Researcher: A glutamine, flanked by aspartate and threonine, marks a loop of our target, a PepSY domain-containing protein from Alphaproteobacteria.

The target sequence is: MRTLFAAAVVAALTLTAAPQAFASGVTLTPETEAAIRTKLTAEGYDVSKIKTEDGLYEAYVRTKDGKKQELFLDQTLTVVRTKTQN

The starting antibody Fv is: VH: EVQLLESGGGLVQPGGSLRLSCAASGFTFSRYRMNWVRQAPGKGLEWVSSINGDGSTTYYADSVKGRFTISRDNSKNTLYLQMNSLRAEDTAVYYCAGGGSGDTGPVWGQGTTVTVSS VL: DIQMTQSPSSLSASVGDRVTITCRSSQRIAVFLNWYQQKPGKAPKLLIFVASKLQSGVPSRFRGSGSETDFTLTISGLQPEDSATYYCQQSLIFPLTFGGGTKVEIK

Folding the sequences together gives this model.
Amino acid sequence: MRTLFAAAVVAALTLTAAPQAFASGVTLTPETEAAIRTKLTAEGYDVSKIKTEDGLYEAYVRTKDGKKQELFLDQTLTVVRTKTQN
Amino acid sequence: EVQLLESGGGLVQPGGSLRLSCAASGFTFSRYRMNWVRQAPGKGLEWVSSINGDGSTTYYADSVKGRFTISRDNSKNTLYLQMNSLRAEDTAVYYCAGGGSGDTGPVWGQGTTVTVSS
Amino acid sequence: DIQMTQSPSSLSASVGDRVTITCRSSQRIAVFLNWYQQKPGKAPKLLIFVASKLQSGVPSRFRGSGSETDFTLTISGLQPEDSATYYCQQSLIFPLTFGGGTKVEIK
């Protein structure tokens, strides 16, 4: 089992998310991106890009075997879906 | 409205088998990881098993590996837990949990009771 | 495996009190900590996720804080409906693990 160090980046712009109070879904911030990278690195992934898609976080990753995957996370930063390229 | 409804609990003898079902509605079931969590009488919560949205990856607690099999049928919006070689210590309320959306997080069912007794 | 140690195991407090529940992980888990509320005979309900973020529909008297190994759930202005058992749960890695629970009773 891996032990991870996470340096929490101070949340910089949570107030700039106020206009999105009318939309459901997740908001990508530097803090959330860092947390997602921490989690996925702990699970053994090499993380290249994180964005939002369809109300979820979407992470582009590579497994140790070199396979490309897209991982989707909800607001609790739990991986809820995996899309694998074979 | 997101709903999860467990069924299939009952009384079973040690060494027996039981299959639990969890009917899901109100969200795109095939897109979400689903979980089984159990609670023995008077005890805390214990994670049992998880399965990703397309069913390709499963995870099990050590206490159930080799005896329990998590599965899903995305055409029926149903999660399953096949429980074999049941033991007295498997006696618990079994909850399914998962689903929701990016802004609501996972939802829990009301649970189904499994009693393993002679 | 990451063990989660909750304290206290139970407490009794009056309406209006400030109560504090702690959760300690055996390994650093960054902010991957959830808090659940469970009332007798009911399923658990998510209160707090990512250590400090409040789930929709949860009263603002609930506050989560902490990171890495030490986490706290605070209820400011305890209400009768807060009588329940509270669980922390780490969500960083499998196996997912819960704390032993804290039973909160109203005097």

Modeller: Structures and outcomes here are all predicted, with no binding measurements behind them. HC and LC mark the antibody's heavy and light chains, unmarked residues are the target's, and each chain is numbered sequentially.

Researcher: The starting design has no reliable placement, hence no defined contacts. Does HC D103S with LC F32D/F49I/S91A disrupt association?

Modeller: Yes, predicted association suffers. This candidate also lacks a reliable placement, so contacts cannot explain why.

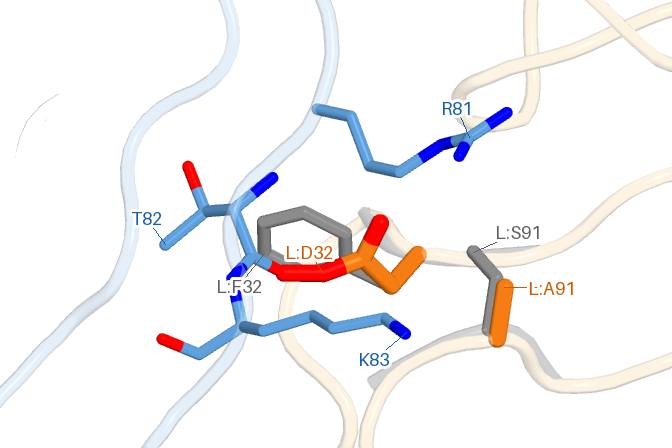
LC F32D/S91A near Arg81, Thr82 and Lys83, with the old binder overlaid on the new pose, old side chains gray, new ones orange and target residues blue. Dashes in these pictures mark polar contacts in a single prediction; only those that persist from model to model count as bonds in the text.

Researcher: From the same start, does HC N52S/G102I/T104Y with LC S91T favour binding or disfavour it?

Modeller: It disfavours predicted binding, again without a dependable interface to interpret.

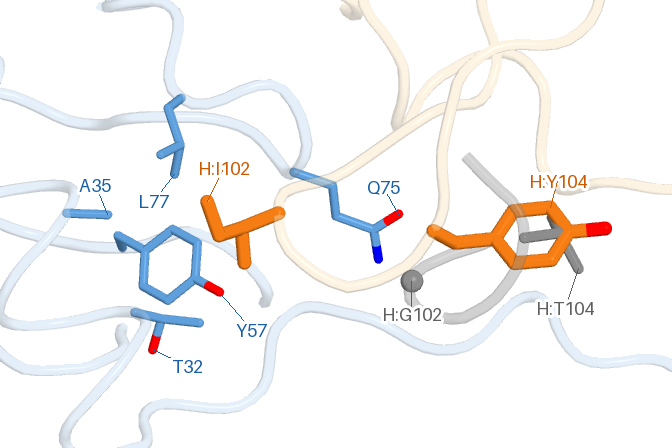
HC G102I/T104Y near Tyr57, Gln75 and Leu77, with the old binder overlaid on the new pose.

Researcher: Can you tell me how binding shifts, if at all, with LC R28Q/L92F?

Modeller: Predicted binding shifts upward, making this the parent sequence, the running best that candidates build on. LC Phe92 lies against helix residues Lys39 and Ala42, its backbone hydrogen-bonding to Lys39. LC Gln28 makes no lasting contact, though the two effects are not separated here.

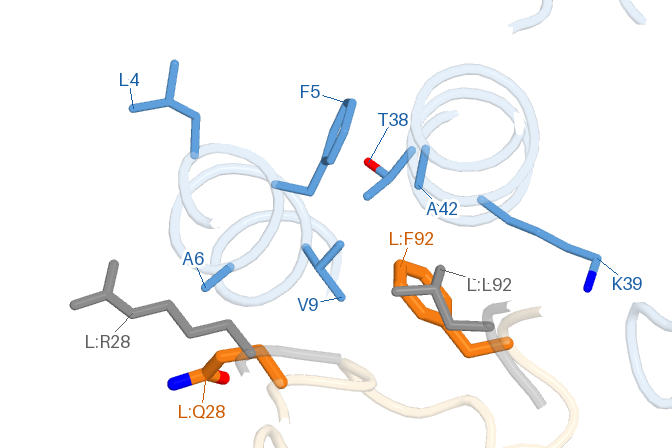
LC R28Q/L92F with Thr38, Lys39 and Ala42.

Researcher: Framework residue LC Phe49 rests against loop residues Gln75 and Thr76, and LC Phe92 against the helix. Does LC F49R/F92W disrupt association?

Modeller: No, modelled association is essentially unaffected, and the parent sequence stays. The arginine hydrogen-bonds to Gln75, while the tryptophan reaches Thr38 but loses the Lys39 bond. Gains and losses may cancel.

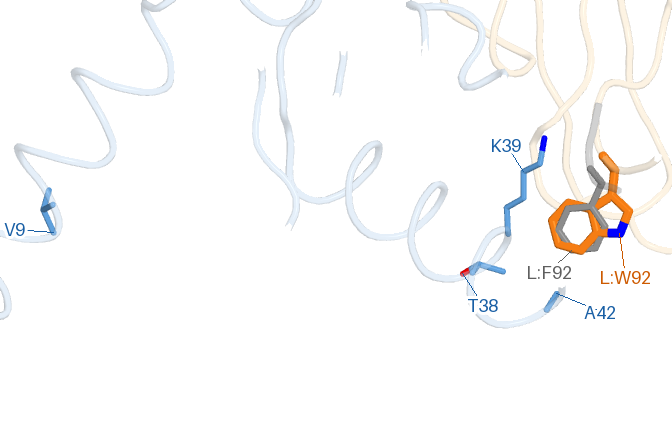
LC F92W with Thr38, Lys39 and Ala42.

Researcher: LC Val31, in CDR-L1, has no persistent contact. Does LC V31G favour binding or disfavour it?

Modeller: It disfavours computed binding, and the placement becomes uncertain. Glycine's flexibility may unsettle the loop.

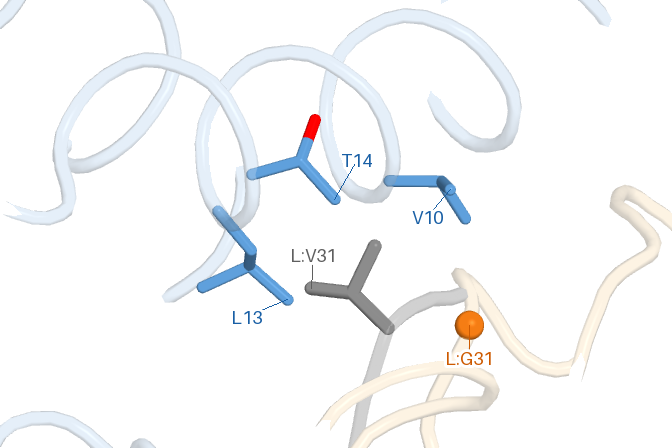
LC V31G with Val10, Leu13 and Thr14.

Researcher: How does binding shift with LC F49Y, at the ring touching Gln75 and Thr76?

Modeller: It hardly shifts in the prediction, so phenylalanine stays. Tyrosine keeps both contacts and hydrogen-bonds to Gln75 as the antibody repositions. That bond may only repay the cost of displacing water.

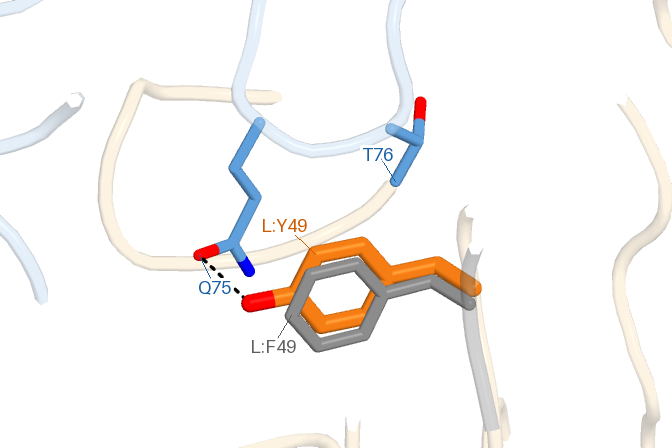
LC F49Y with Gln75 and Thr76, the old binder overlaid on the new pose.

Researcher: LC Asn34, in CDR-L1, only grazes Thr76. Does LC N34H disrupt association?

Modeller: No, predicted association is promoted, and the change is kept. Histidine presses against Thr76 and hydrogen-bonds to its backbone. LC Ser91 now bonds to that backbone too, and HC Gly102 pairs backbones with Gln75. The larger polar side chain probably seats the target loop better.

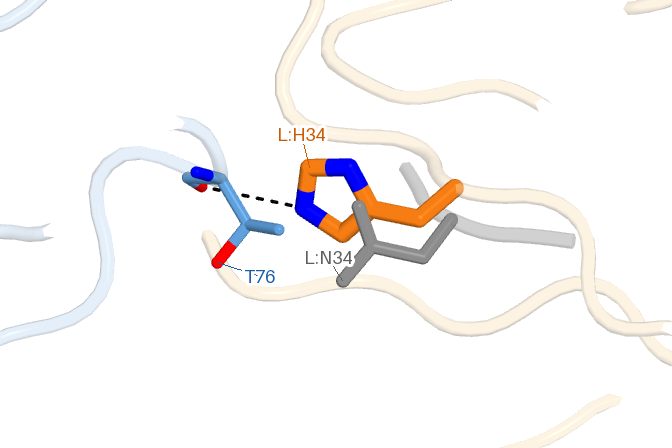
LC N34H beside Thr76.

Researcher: LC Phe32 touches Ala35, Lys39 and Leu77, bridging helix and loop. Does LC F32L favour binding or disfavour it?

Modeller: It disfavours modelled binding. The smaller leucine loses Ala35, and the HC Gly102 bond disappears, apparently outweighing a new bond from HC Arg33 to Val79's backbone.

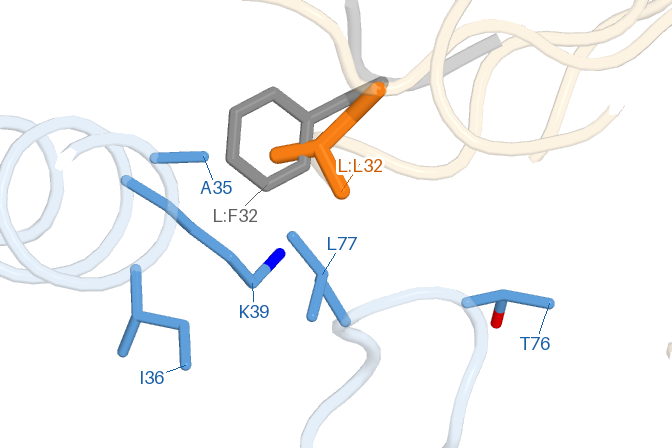
LC F32L with Ala35, Lys39 and Leu77.

Researcher: HC Arg33 touches Val79 and pairs backbones with Val80, HC Asn52 grazes Thr82, LC Phe32 forms its bridge, and LC Phe94 brushes Glu43. How does binding shift with HC R33N/N52L plus LC F32L/F94H?

Modeller: Predicted binding shifts sharply upward, and all four enter the parent sequence. HC Asn33 keeps the Val80 pairing, HC Gly53 joins it, and HC Leu52 covers Val79 and Val80. LC Leu32 touches Lys39 and Leu77, LC Ile93 meets Glu43, and LC His94 has no stable contact. A better fit along the strand is plausible, but no single change earns the credit, and LC F32L alone is unfavourable.

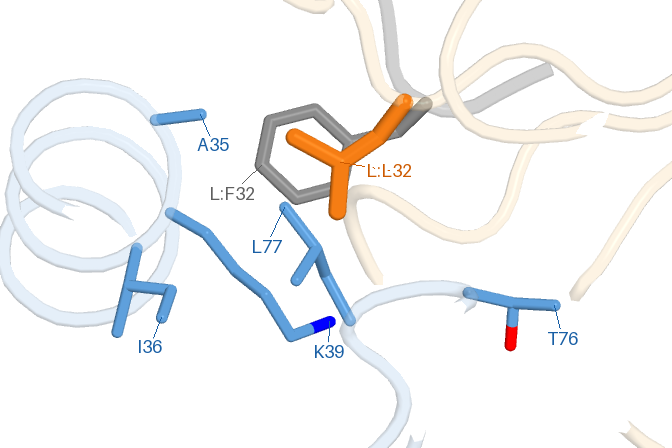
LC F32L with Ile36, Lys39 and Leu77.

Researcher: HC Tyr32, in CDR-H1, leans on Val80. Does HC Y32D disrupt association?

Modeller: Yes, computed association is disrupted. Aspartate brings negative charge near Asp74, and the HC Gly102 bond goes. Repulsion and lost packing probably both contribute.

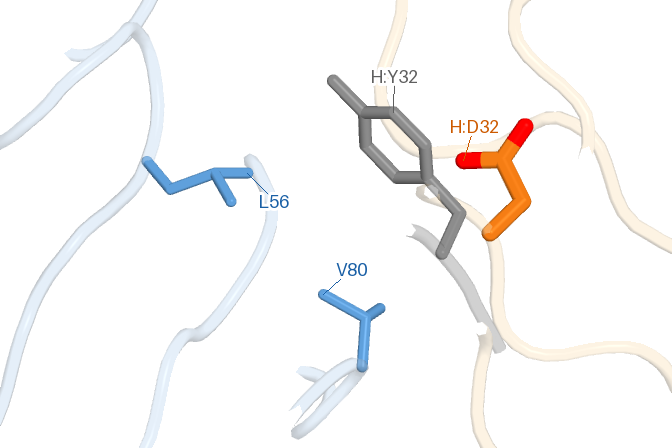
HC Y32D with Leu56 and Val80.

Researcher: HC Asn33 and HC Gly53 bond to Val80, LC His34 bonds to Thr76, and LC Ile93 touches Glu43. Does HC N33E/G53D with LC H34N/I93P favour binding or disfavour it?

Modeller: It strongly disfavours predicted binding, leaving no trustworthy placement. Several anchors change together, so blame cannot be divided.

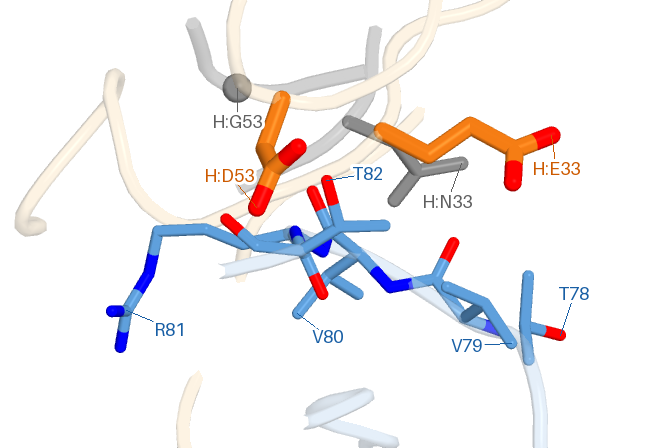
HC N33E/G53D overlaid on the earlier pose, with Val79, Val80 and Arg81.

Researcher: LC Gln28 has no regular partner. How does binding shift with the reversion LC Q28R?

Modeller: It doesn't appreciably shift in the model, and glutamine stays. Arginine finds no partner either, suggesting that LC L92F drives the earlier paired gain.

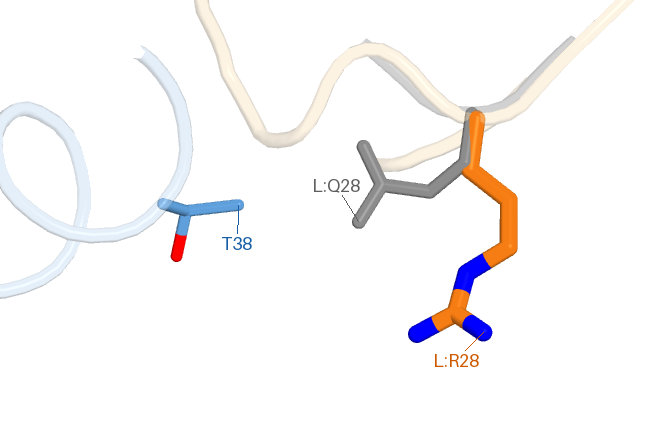
LC Q28R with Thr38.

Researcher: HC Gly53 pairs with Val80, and HC Thr104 skims Gln75. Does HC G53D/T104Y disrupt association?

Modeller: Yes, predicted association is disrupted. Both new residues make only glancing contact. The antibody moves, losing the HC Gly53 and HC Gly102 backbone bonds and HC Leu52's valine contacts. Glycine may allow a closer approach to the strand, though neither change is isolated.

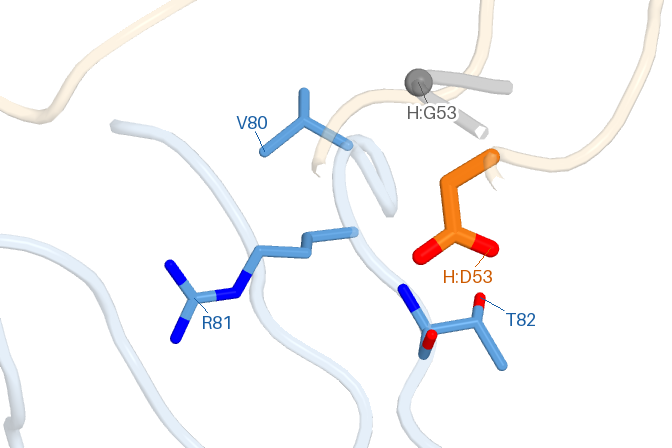
HC G53D with Val80, Arg81 and Thr82.

Researcher: HC Tyr59, in CDR-H2, makes no consistent contact. Does HC Y59E favour binding or disfavour it?

Modeller: Neither, it seems from the prediction, so tyrosine remains. Glutamate also fails to engage the target.

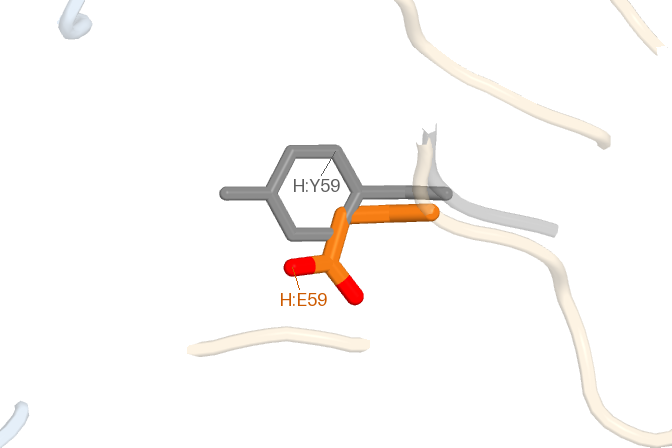
HC Y59E, with no target residue close enough to draw.

Researcher: HC Asn33 rests on Val80 and bonds to its backbone. How does binding shift with HC N33W?

Modeller: Modelled binding shifts downward. Tryptophan keeps that bond and spreads from Val79 to Thr82, but HC Leu52 leaves the valines and HC Gly53 loses its bond. The bulky ring may crowd the strand.

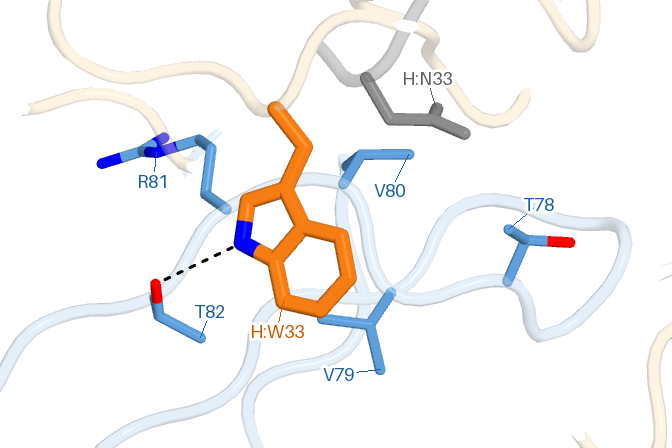
HC N33W with Thr78 through Thr82.

Researcher: HC Ser50, in CDR-H2, has no sustained contact. Does HC S50P disrupt association?

Modeller: No, predicted association is promoted, and proline joins the parent sequence. It has no sustained contact itself, but may reshape its surroundings: HC Tyr32 and HC Asn33 reach Arg81, and HC Asn33 hydrogen-bonds to Thr82. HC Leu52 and HC Gly53 lose the same contacts as with HC N33W, so those losses alone cannot explain that setback.

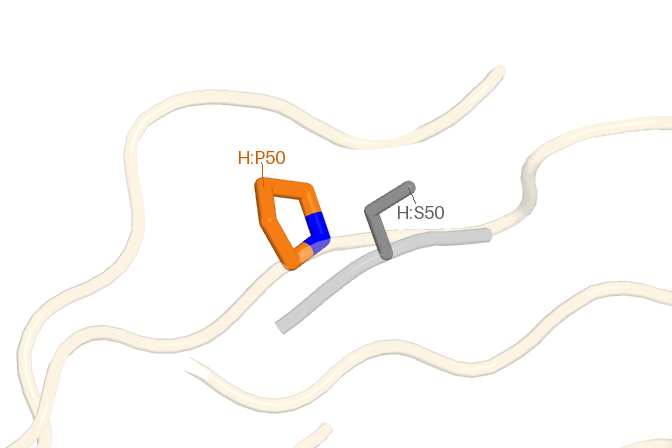
HC S50P, with no target residue close enough to draw.

Researcher: HC Asn33 now engages Val80, Arg81 and Thr82. Does HC N33L favour binding or disfavour it?

Modeller: Neither, as computed, and asparagine stays. Leucine keeps the Val80 packing and backbone bond but loses Arg81 and Thr82, while LC Val50 gains Leu77. The Thr82 bond therefore looks dispensable.

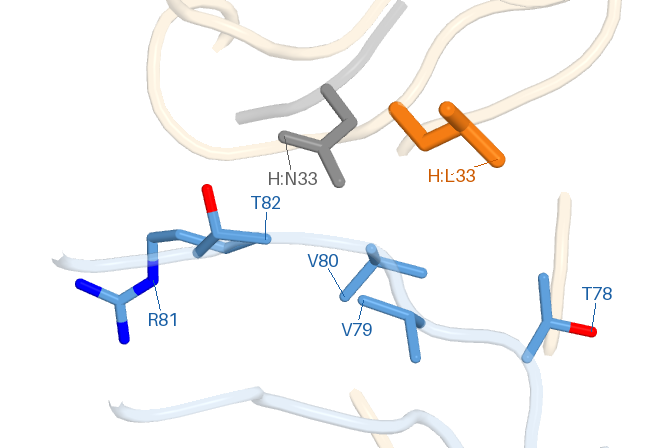
HC N33L with Val80, Arg81 and Thr82.

Researcher: LC Ile93, in CDR-L3, sits against Ala42. How does binding shift with LC I93P?

Modeller: Expected binding shifts downward. Proline merely brushes Glu43, and LC His94's backbone bond to Glu43 disappears. The rigid ring probably bends this loop away from the helix.

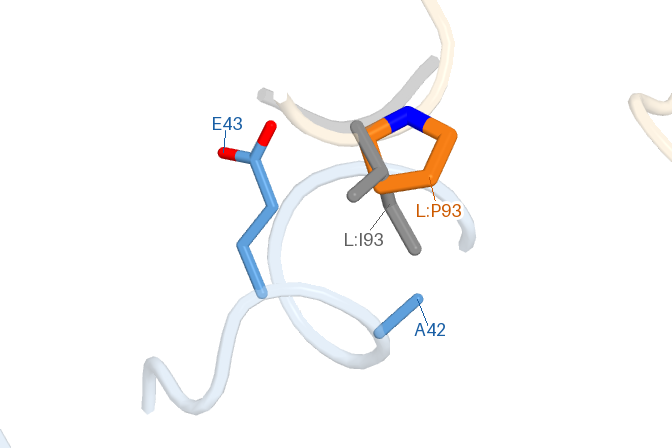
LC I93P with Ala42 and Glu43.

Researcher: Which design is best overall?

Modeller: The one carrying HC R33N/S50P/N52L and LC R28Q/F32L/N34H/L92F/F94H, with a confidently modelled interface and far better predicted binding than the start.

Its sequence is: VH: EVQLLESGGGLVQPGGSLRLSCAASGFTFSRYNMNWVRQAPGKGLEWVSPILGDGSTTYYADSVKGRFTISRDNSKNTLYLQMNSLRAEDTAVYYCAGGGSGDTGPVWGQGTTVTVSS VL: DIQMTQSPSSLSASVGDRVTITCRSSQQIAVLLHWYQQKPGKAPKLLIFVASKLQSGVPSRFRGSGSETDFTLTISGLQPEDSATYYCQQSFIHPLTFGGGTKVEIK

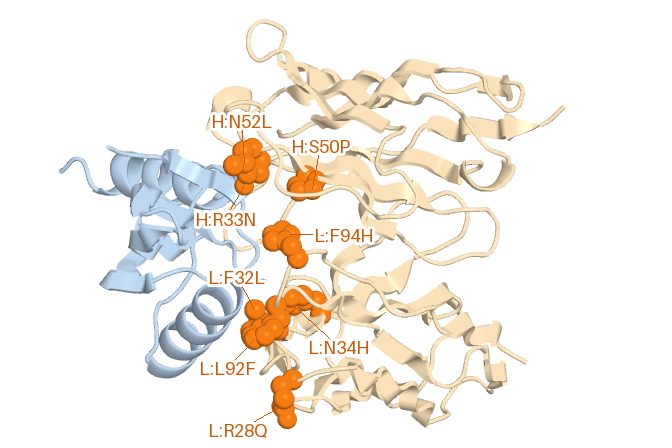
The final complex, with the target pale blue, the binder pale orange and side chains differing from the start as orange spheres.

Researcher: What does this target want from a binder?

Modeller: At the helix, the predictions favour hydrophobic side chains: aromatic LC Phe92 against Thr38, Lys39 and Ala42, LC Ile93 alongside, and LC Leu32 linking Lys39 to Leu77, though leucine succeeds only with accompanying changes. At the loop, they favour hydrogen bonds, from LC His34 and LC Ser91 to Thr76's backbone and from HC Gly102 to Gln75's. At the strand, they favour HC Tyr32's ring and a medium-sized residue at HC position 33 pairing backbones with Val80, with HC Pro50 helping indirectly.

They disfavour an acid near Asp74, tryptophan at HC position 33, glycine at LC position 31 and proline at LC position 93. Extra hydrogen bonds from LC position 49 bring no clear predicted gain.